Designing a two-helix minibinder against the arginine- and histidine-rich face of a tyrosine recombinase domain

The target is a Tyr recombinase domain-containing protein from an Anaerolineae bacterium. Enzymes of this family cut and rejoin DNA, using a tyrosine helped by conserved arginines and histidines. The chemical problem is that the site is two surfaces in one. Part of it is crowded with arginine, lysine and histidine, which call for acidic or polar partners. Right beside that lies a greasy stretch of leucine, isoleucine, valine and alanine, which calls for nonpolar side chains of the right size. A small binder has to serve both at once.

The structures and the outcomes here are all computed, not measured: each effect comes from comparing how a structure prediction model scored the interfaces. Whether any of these designs binds in reality is unknown.

Target sequence: MRSAMTNRRPDGARRTRLRLPTWLTEPERKRLLTLNMSARDRAIVTLFLYAGLRSNELRMLDVADLDFEAMSVYVRFGKRSKQRLVPLHTEALAALEAHLAGRHSGPVFLSNRNQRISNQRLRTLIKSLGLQAGLRKDLHPHALRHSFAVALLEANVDLETIRDLLGHDSIETTSIYLHCSTAKRRAAVDRI

Starting binder, 63 residues: MKEKIKKIDFLIKRLKEIQKEFKKFMDKIDNDDDDDEDDEDEIEEFIDDMELVFILMYVILNQ

In the starting model, helix 1 of the binder lay along the target's L159, E160 and R163, while helix 2 carried most of the acidic residues and a nonpolar stretch near its end. Each design below was compared with the working design, meaning the best one up to that point.

1. The first design combined four edits: D to S at position 36, E to N at 45, F to Y at 46 and I to V at 60. D36 sat in the loop with no lasting contact to the target. On helix 2, E45 lay against the target's R54, F46 against R80 and I60 against L153. Together the edits yielded a binder predicted to grip the target about as firmly as the working design, which therefore stayed as it was. N45 still met R54 and V60 still met L153, but Y46 lost its hold on R80. Elsewhere, the binder's E42 came away from K79 and D49 gave up its salt bridge with R80. The contacts don't explain why those losses cost so little, and with four edits at once no single one can be judged.

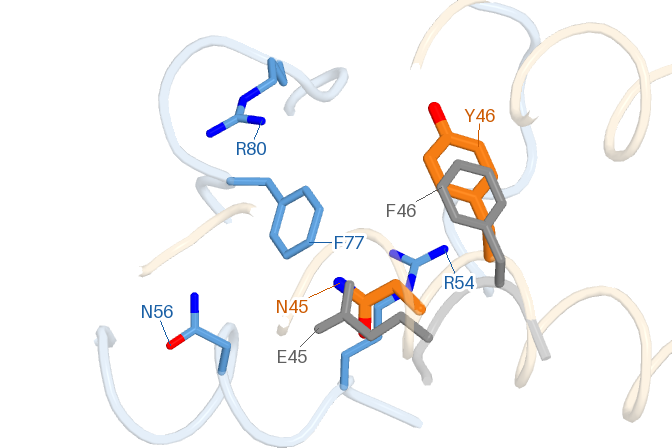
Close-up of E45N and F46Y beside the target's R54, N56, F77 and R80, with old side chains in gray, new ones in orange and target residues in blue. In every panel, a dashed line is a polar contact in that particular model; the description keeps to bonds found in a majority of the models.

2. The next design carried I to T at position 29, D to H at 41, D to E at 49 and L to Y at 56. I29, on helix 1, made no lasting contact, and D41 only grazed the target's N119. D49 was a hub, with salt bridges to R54, R80 and R145 plus a hydrogen bond and close contact to H168. L56 sat on A149 and L153. The set may render the binder far less potent at binding the target, by prediction, so none of it was kept. E49 held only its contact with H168. Y56 reached further, to L159 and I162, while the binder's L52 lost A149 and L166. New salt bridges formed from K20 to E172 and from E42 to R80. Losing the charge pairs at position 49 is a likely part of the cost, though the bundle doesn't prove it.

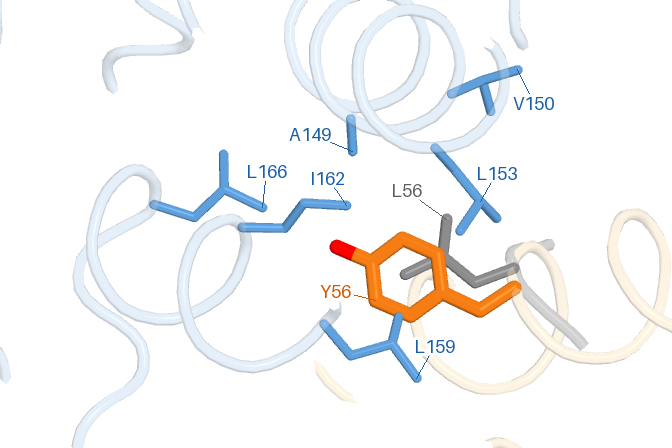
Close-up of L56Y with the target's A149, V150, L153, L159, I162 and L166.

3. Mutant: D to S at position 38, a single edit near the start of helix 2, where the aspartate formed a salt bridge with the target's K79. Predicted classification: affinity-neutral. The working design was left unchanged. S38 made a hydrogen bond to the same lysine, so a polar link survived without the charge, which may be why so little changed.

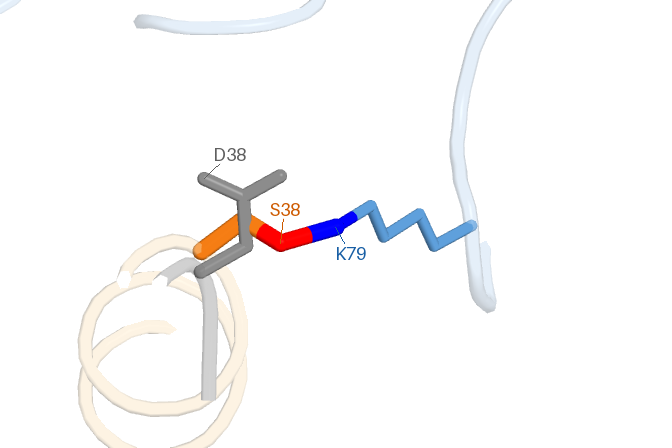
Close-up of D38S with the target's K79.

4. Tried K to I at position 7, on helix 1, where the lysine lay against the target's L159. Binding to the target dropped sharply, per model, and the lysine stayed. I7 touched the same leucine, and no other contact was seen to change. On paper a nonpolar side chain ought to suit a leucine, so the contacts leave this result unexplained.

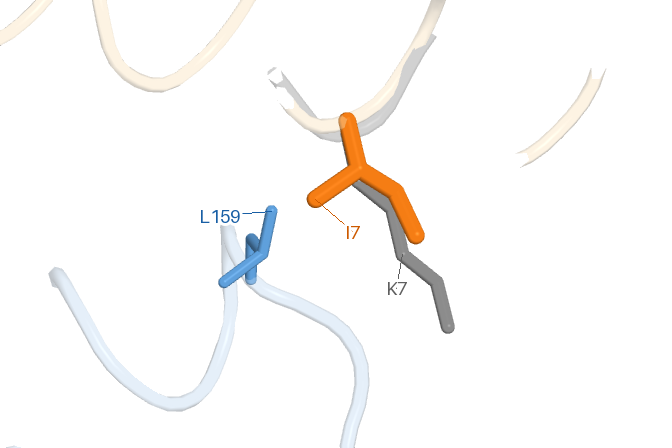
Close-up of K7I with the target's L159.

5. This design had one edit, L to W at position 56, on the nonpolar side of helix 2, where the leucine rested on the target's A149 and L153. Predicted affinity class for L56W: compromised, plainly though not drastically. The working design kept its leucine. W56 actually touched more of the target, adding L159, I162, L166 and H168. On helix 1, R14 met D169, and E21 formed hydrogen bonds to S170 and to the backbone of I171. In exchange, L52 lost A149. More contact did not mean a better prediction here, and the likely reason is that the tryptophan was too bulky for the spot.

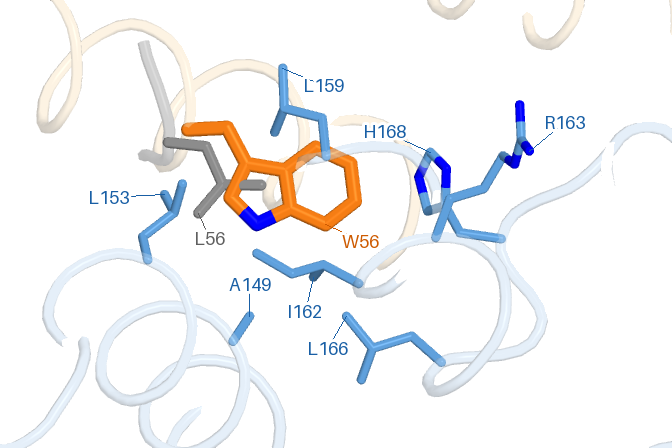
Close-up of L56W with the target's A149, L153, L159, I162, R163, L166 and H168.

6. Here D became S at position 48, in the middle of helix 2. The aspartate touched the target's H142 and hydrogen-bonded to it, while its backbone made a hydrogen bond to H146. The edit yielded a binder that, compared with the working design, was predicted to grip the target more firmly, so D48S was carried forward. S48 still touched H142 and kept the backbone bond to H146, and its side chain added another hydrogen bond to H146. Next to it, the binder's E45 picked up a hydrogen bond to H142, while I55 lost P21. A small, uncharged polar side chain probably suits this pair of histidines.

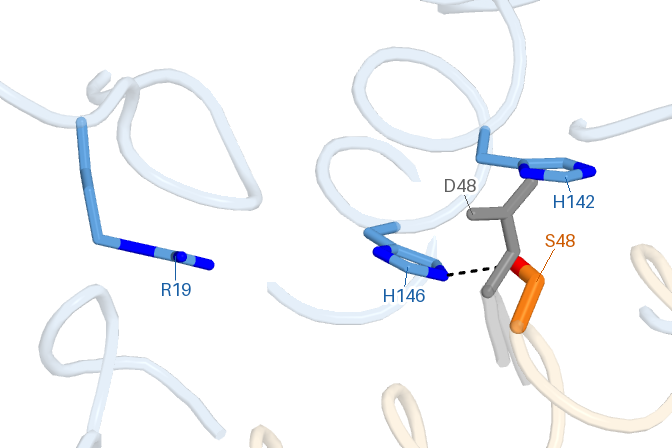
Close-up of D48S with the target's R19, H142 and H146.

7. With S48 now in the working design, the next edit was D to E at position 30, at the far end of helix 1, where the aspartate had no lasting contact with the target. It may render the binder about equally potent at binding the target, by prediction, and it was not adopted. E30 made no lasting contact either. The charge was the same and the position lies off the interface, so a flat result is unsurprising.

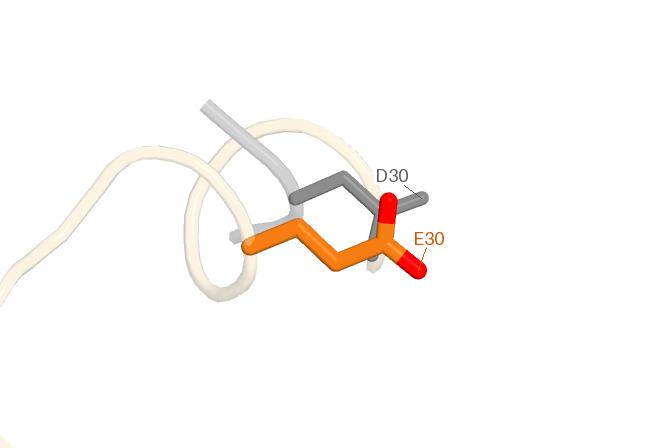
Close-up of D30E, with no target residue close enough to be drawn.

8. Mutant: F to M at position 46, on helix 2, where the phenylalanine lay over the target's R80. Predicted classification: affinity-neutral. The working design kept F46. M46 covered the same arginine, and the only other change was that R14 on helix 1 lost its contact with R163. Methionine is also sizeable and nonpolar, which probably lets it stand in.

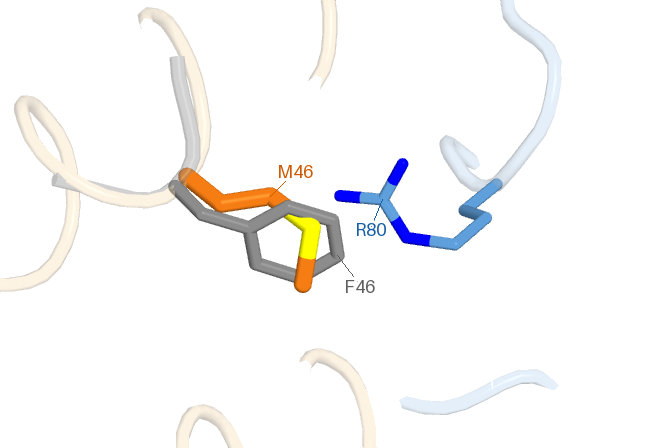
Close-up of F46M with the target's R80.

9. Tried four helix 2 edits together: E to R at position 44, F to Q at 46, I to V at 47 and D to E at 49. E44 had only a slight contact with the target's H142, F46 covered R80, I47 touched nothing for long, and D49 was the hub for R54, R80, R145 and H168. Binding to the target dropped severely, per model, and all four were discarded. The binder shifted on the surface. R44 ended up close to R123, another positive charge, and Q46 just reached K79. E49 kept its salt bridges with R54 and R145 and its bond to H168, but lost R80. On helix 1, K7 and F10 both lost L159. Repulsion between R44 and R123 may have contributed, but nothing here isolates it.

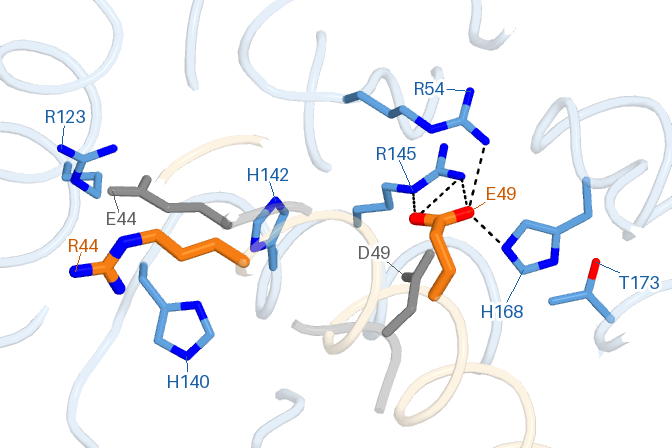
Close-up of D49E and E44R with the target's R54, R123, H140, H142, R145, H168 and T173.

10. This design combined K to R at position 24, E to I at 45, F to Q at 46 and L to I at 56. K24, on helix 1, formed a salt bridge with the target's E172. E45 touched R54 and hydrogen-bonded to H142, F46 covered R80, and L56 rested on A149, V150 and L153. Predicted affinity class for the set: badly compromised, and the working design stood. The model could not place this binder reliably, so there are no new contacts to interpret. I45 gives up a negative charge beside an arginine, which may have hurt, but the other three edits could matter as much.

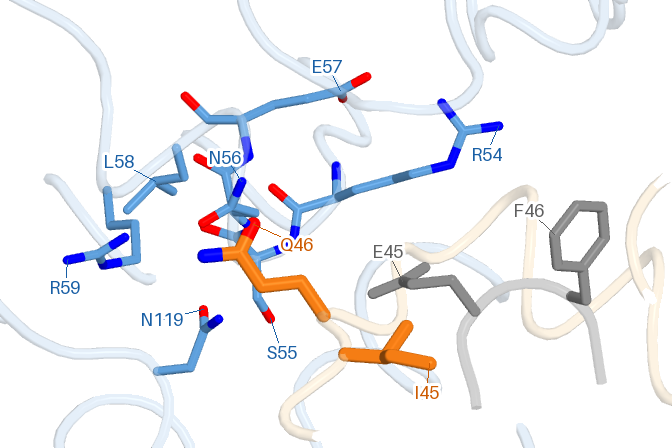
Close-up of E45I and F46Q, the variant laid onto the earlier design's pose, with the target's R54, S55, N56, E57, L58, R59 and N119.

11. A single edit, I to F at position 55, fell on helix 2 where the isoleucine met the target's T22, W23 and H146. It yielded a binder predicted to grip the target far less firmly than the working design, which kept I55. F55 touched L20, P21, W23 and V150, but its neighbors paid for it: L56 and V59 both lost V150, and Y58 lost W23. The larger aromatic ring probably crowded them out.

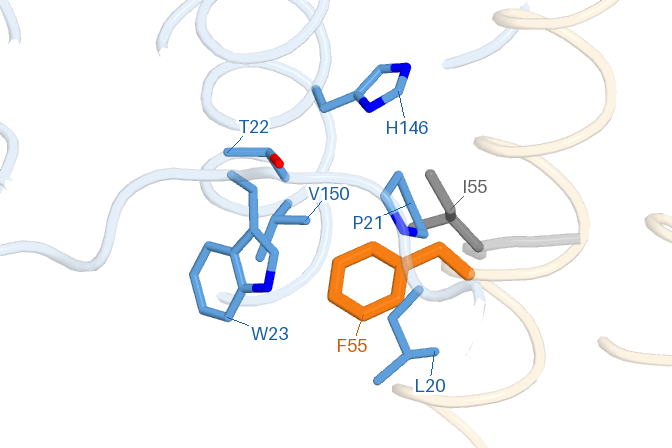
Close-up of I55F with the target's L20, P21, T22, W23, H146 and V150.

12. Next came L to T at position 52, on helix 2, where the leucine sat against the target's H146, A149 and L166. By prediction, the edit may render the binder about equally potent at binding the target, and it was not carried forward. T52 gave up the nonpolar contacts for a hydrogen bond to H146. E51 also bonded to H146 and I55 regained P21, while S48 lost both of its bonds to H146. Polar gains may have balanced the lost nonpolar contact.

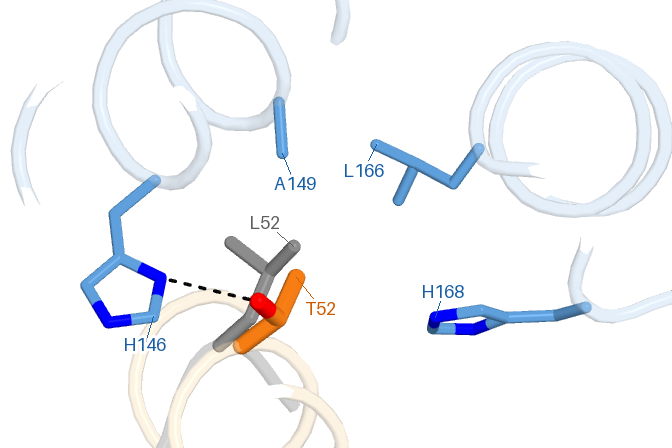
Close-up of L52T with the target's H146, A149, L166 and H168.

13. Mutant: S to Q at position 48, replacing the serine that touched the target's H142 and made two hydrogen bonds to H146, one of them from its backbone. Predicted classification: affinity-reducing, by a plain margin. S48 stayed. Q48 still met H142, but both bonds to H146 were gone, as were the D41 salt bridge with R123 and the E45 bond to H142. Glutamine is polar too, so its extra length is the likelier problem.

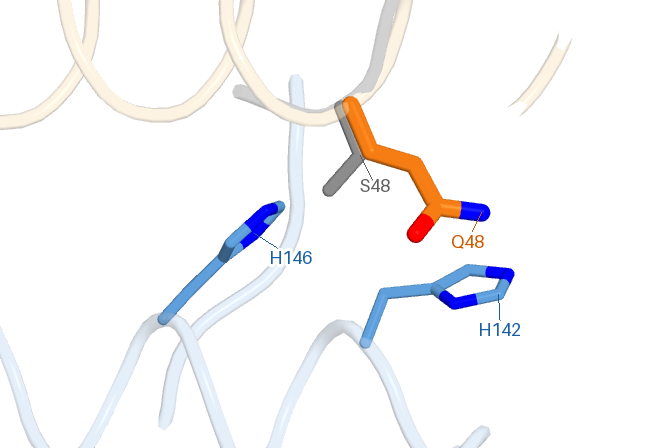
Close-up of S48Q with the target's H142 and H146.

14. Tried four edits on helix 1: K to R at position 6, K to A at 13, R to W at 14 and E to D at 17. Only R14 had been in lasting contact with the target, lying against R163 and H168 and hydrogen-bonding to the backbone of H168. Binding to the target rose, per model, and all four edits joined the working design. W14 covered I162, R163, L166 and H168 and hydrogen-bonded to H168. D17 formed a salt bridge with R163, I55 regained P21, and R6 and A13 still touched nothing. A broad aromatic over mixed nonpolar and basic residues, plus an acid facing an arginine, is the likely source of the gain, though the four were never separated.

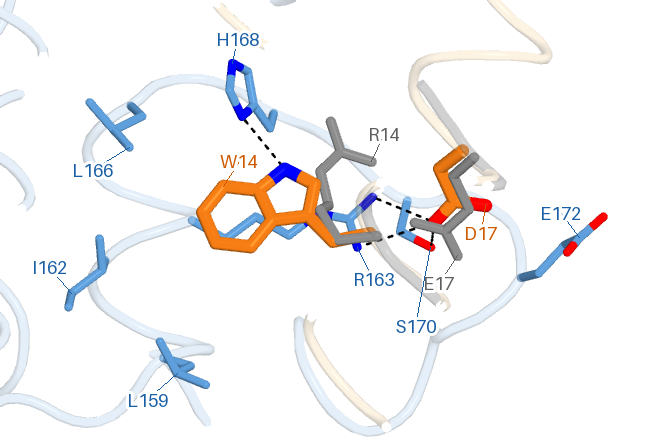
Close-up of R14W and E17D with the target's L159, I162, R163, L166, H168, S170 and E172.

15. This edit was D to G at position 33, in the loop between the helices, where the aspartate had no lasting contact with the target. Predicted affinity class for D33G: essentially unaltered, and D33 was retained. G33 touched nothing either. The binder's E51 gained a salt bridge with R19, yet no clear benefit followed, and the contacts don't say why.

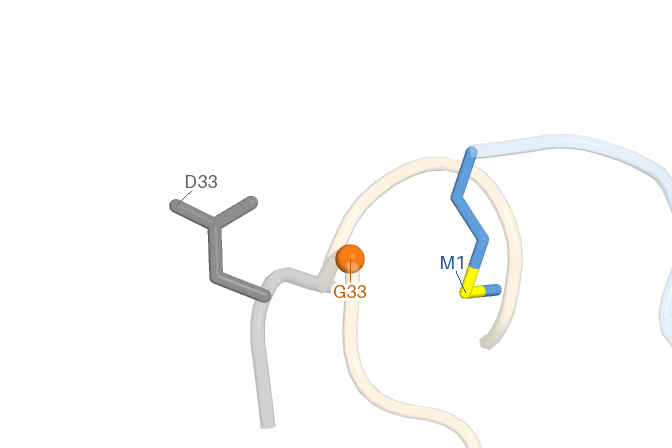
Close-up of D33G, the old binder laid onto the new pose, with the target's M1.

16. E to N at position 45 now came alone. The glutamate lay against the target's R54 and hydrogen-bonded to H142. The edit yielded a binder predicted to grip the target about as firmly as the working design, which kept E45. N45 stayed on R54 but lost H142, S48 formed a hydrogen bond to H142 instead, and D17 lost some of its contact with R163. That replacement bond may be why the lost charge cost so little.

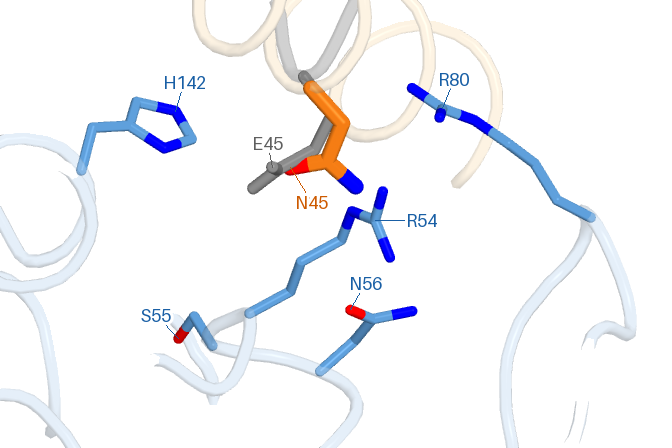
Close-up of E45N with the target's R54, S55, N56, R80 and H142.

17. The last edit was L to D at position 56, where the leucine rested on the target's A149, V150 and L153. It may render the binder less potent at binding the target, by a plain margin in the prediction, and it was rejected. D56 kept only L153, and D17 again lost some contact with R163. A negative charge is a poor match for nonpolar neighbors, which probably explains the drop.

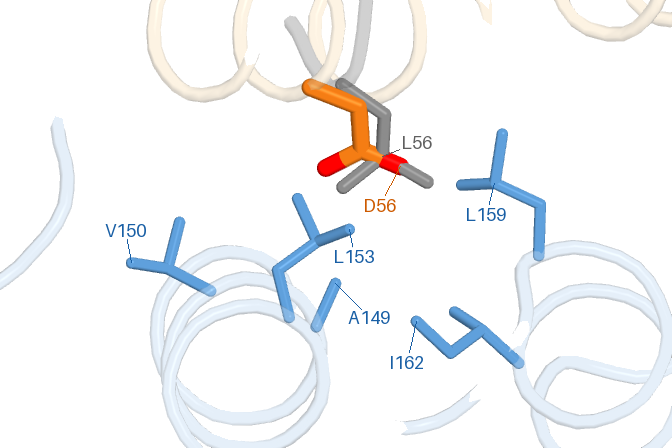
Close-up of L56D with the target's A149, V150, L153, L159 and I162.

The best design overall was therefore the one from paragraph 14, which carries K6R, K13A, R14W, E17D and D48S and is predicted to bind better than the starting binder.

Final binder: MKEKIRKIDFLIAWLKDIQKEFKKFMDKIDNDDDDDEDDEDEIEEFISDMELVFILMYVILNQ

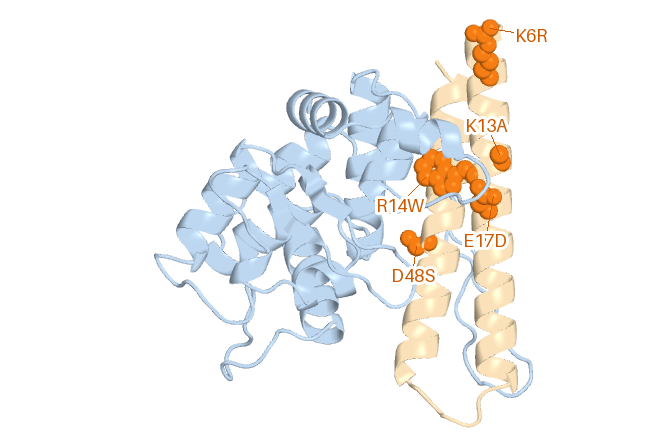
The whole final complex, with the target in pale blue, the binder in pale orange and the side chains that differ from the start as orange spheres.

What does this target want from a binder? The predictions favor an acidic and polar face on helix 2 set against the basic residues. D49 is the hub, meeting R54, R80, R145 and H168. Both designs that lengthened it to glutamate fell far behind, though always alongside other edits. Position 48, facing H142 and H146, favors a small polar side chain: serine was predicted to beat both aspartate and glutamine.

The nonpolar end of helix 2 needs side chains that fit. Leucine at 56 was never bettered: tryptophan and aspartate each did worse alone, and tyrosine and isoleucine appeared only in poor combinations. Isoleucine at 55 should not grow into phenylalanine. On helix 1, the predictions favor tryptophan at 14 over I162, R163, L166 and H168, with aspartate at 17 facing R163, although those two arrived with K6R and K13A. Lysine at 7 is best left alone, for reasons the contacts don't show.

Other positions look forgiving. Serine at 38, asparagine at 45, methionine at 46 and threonine at 52 all came out about level, as did changes at 30 and 33, away from the interface. The things to avoid are extra bulk at 55 and 56, a charge among the nonpolar residues around A149 and L153, and, more tentatively, a positive charge at 44 near R123 or glutamine at 46, which appeared only in combinations that fared badly.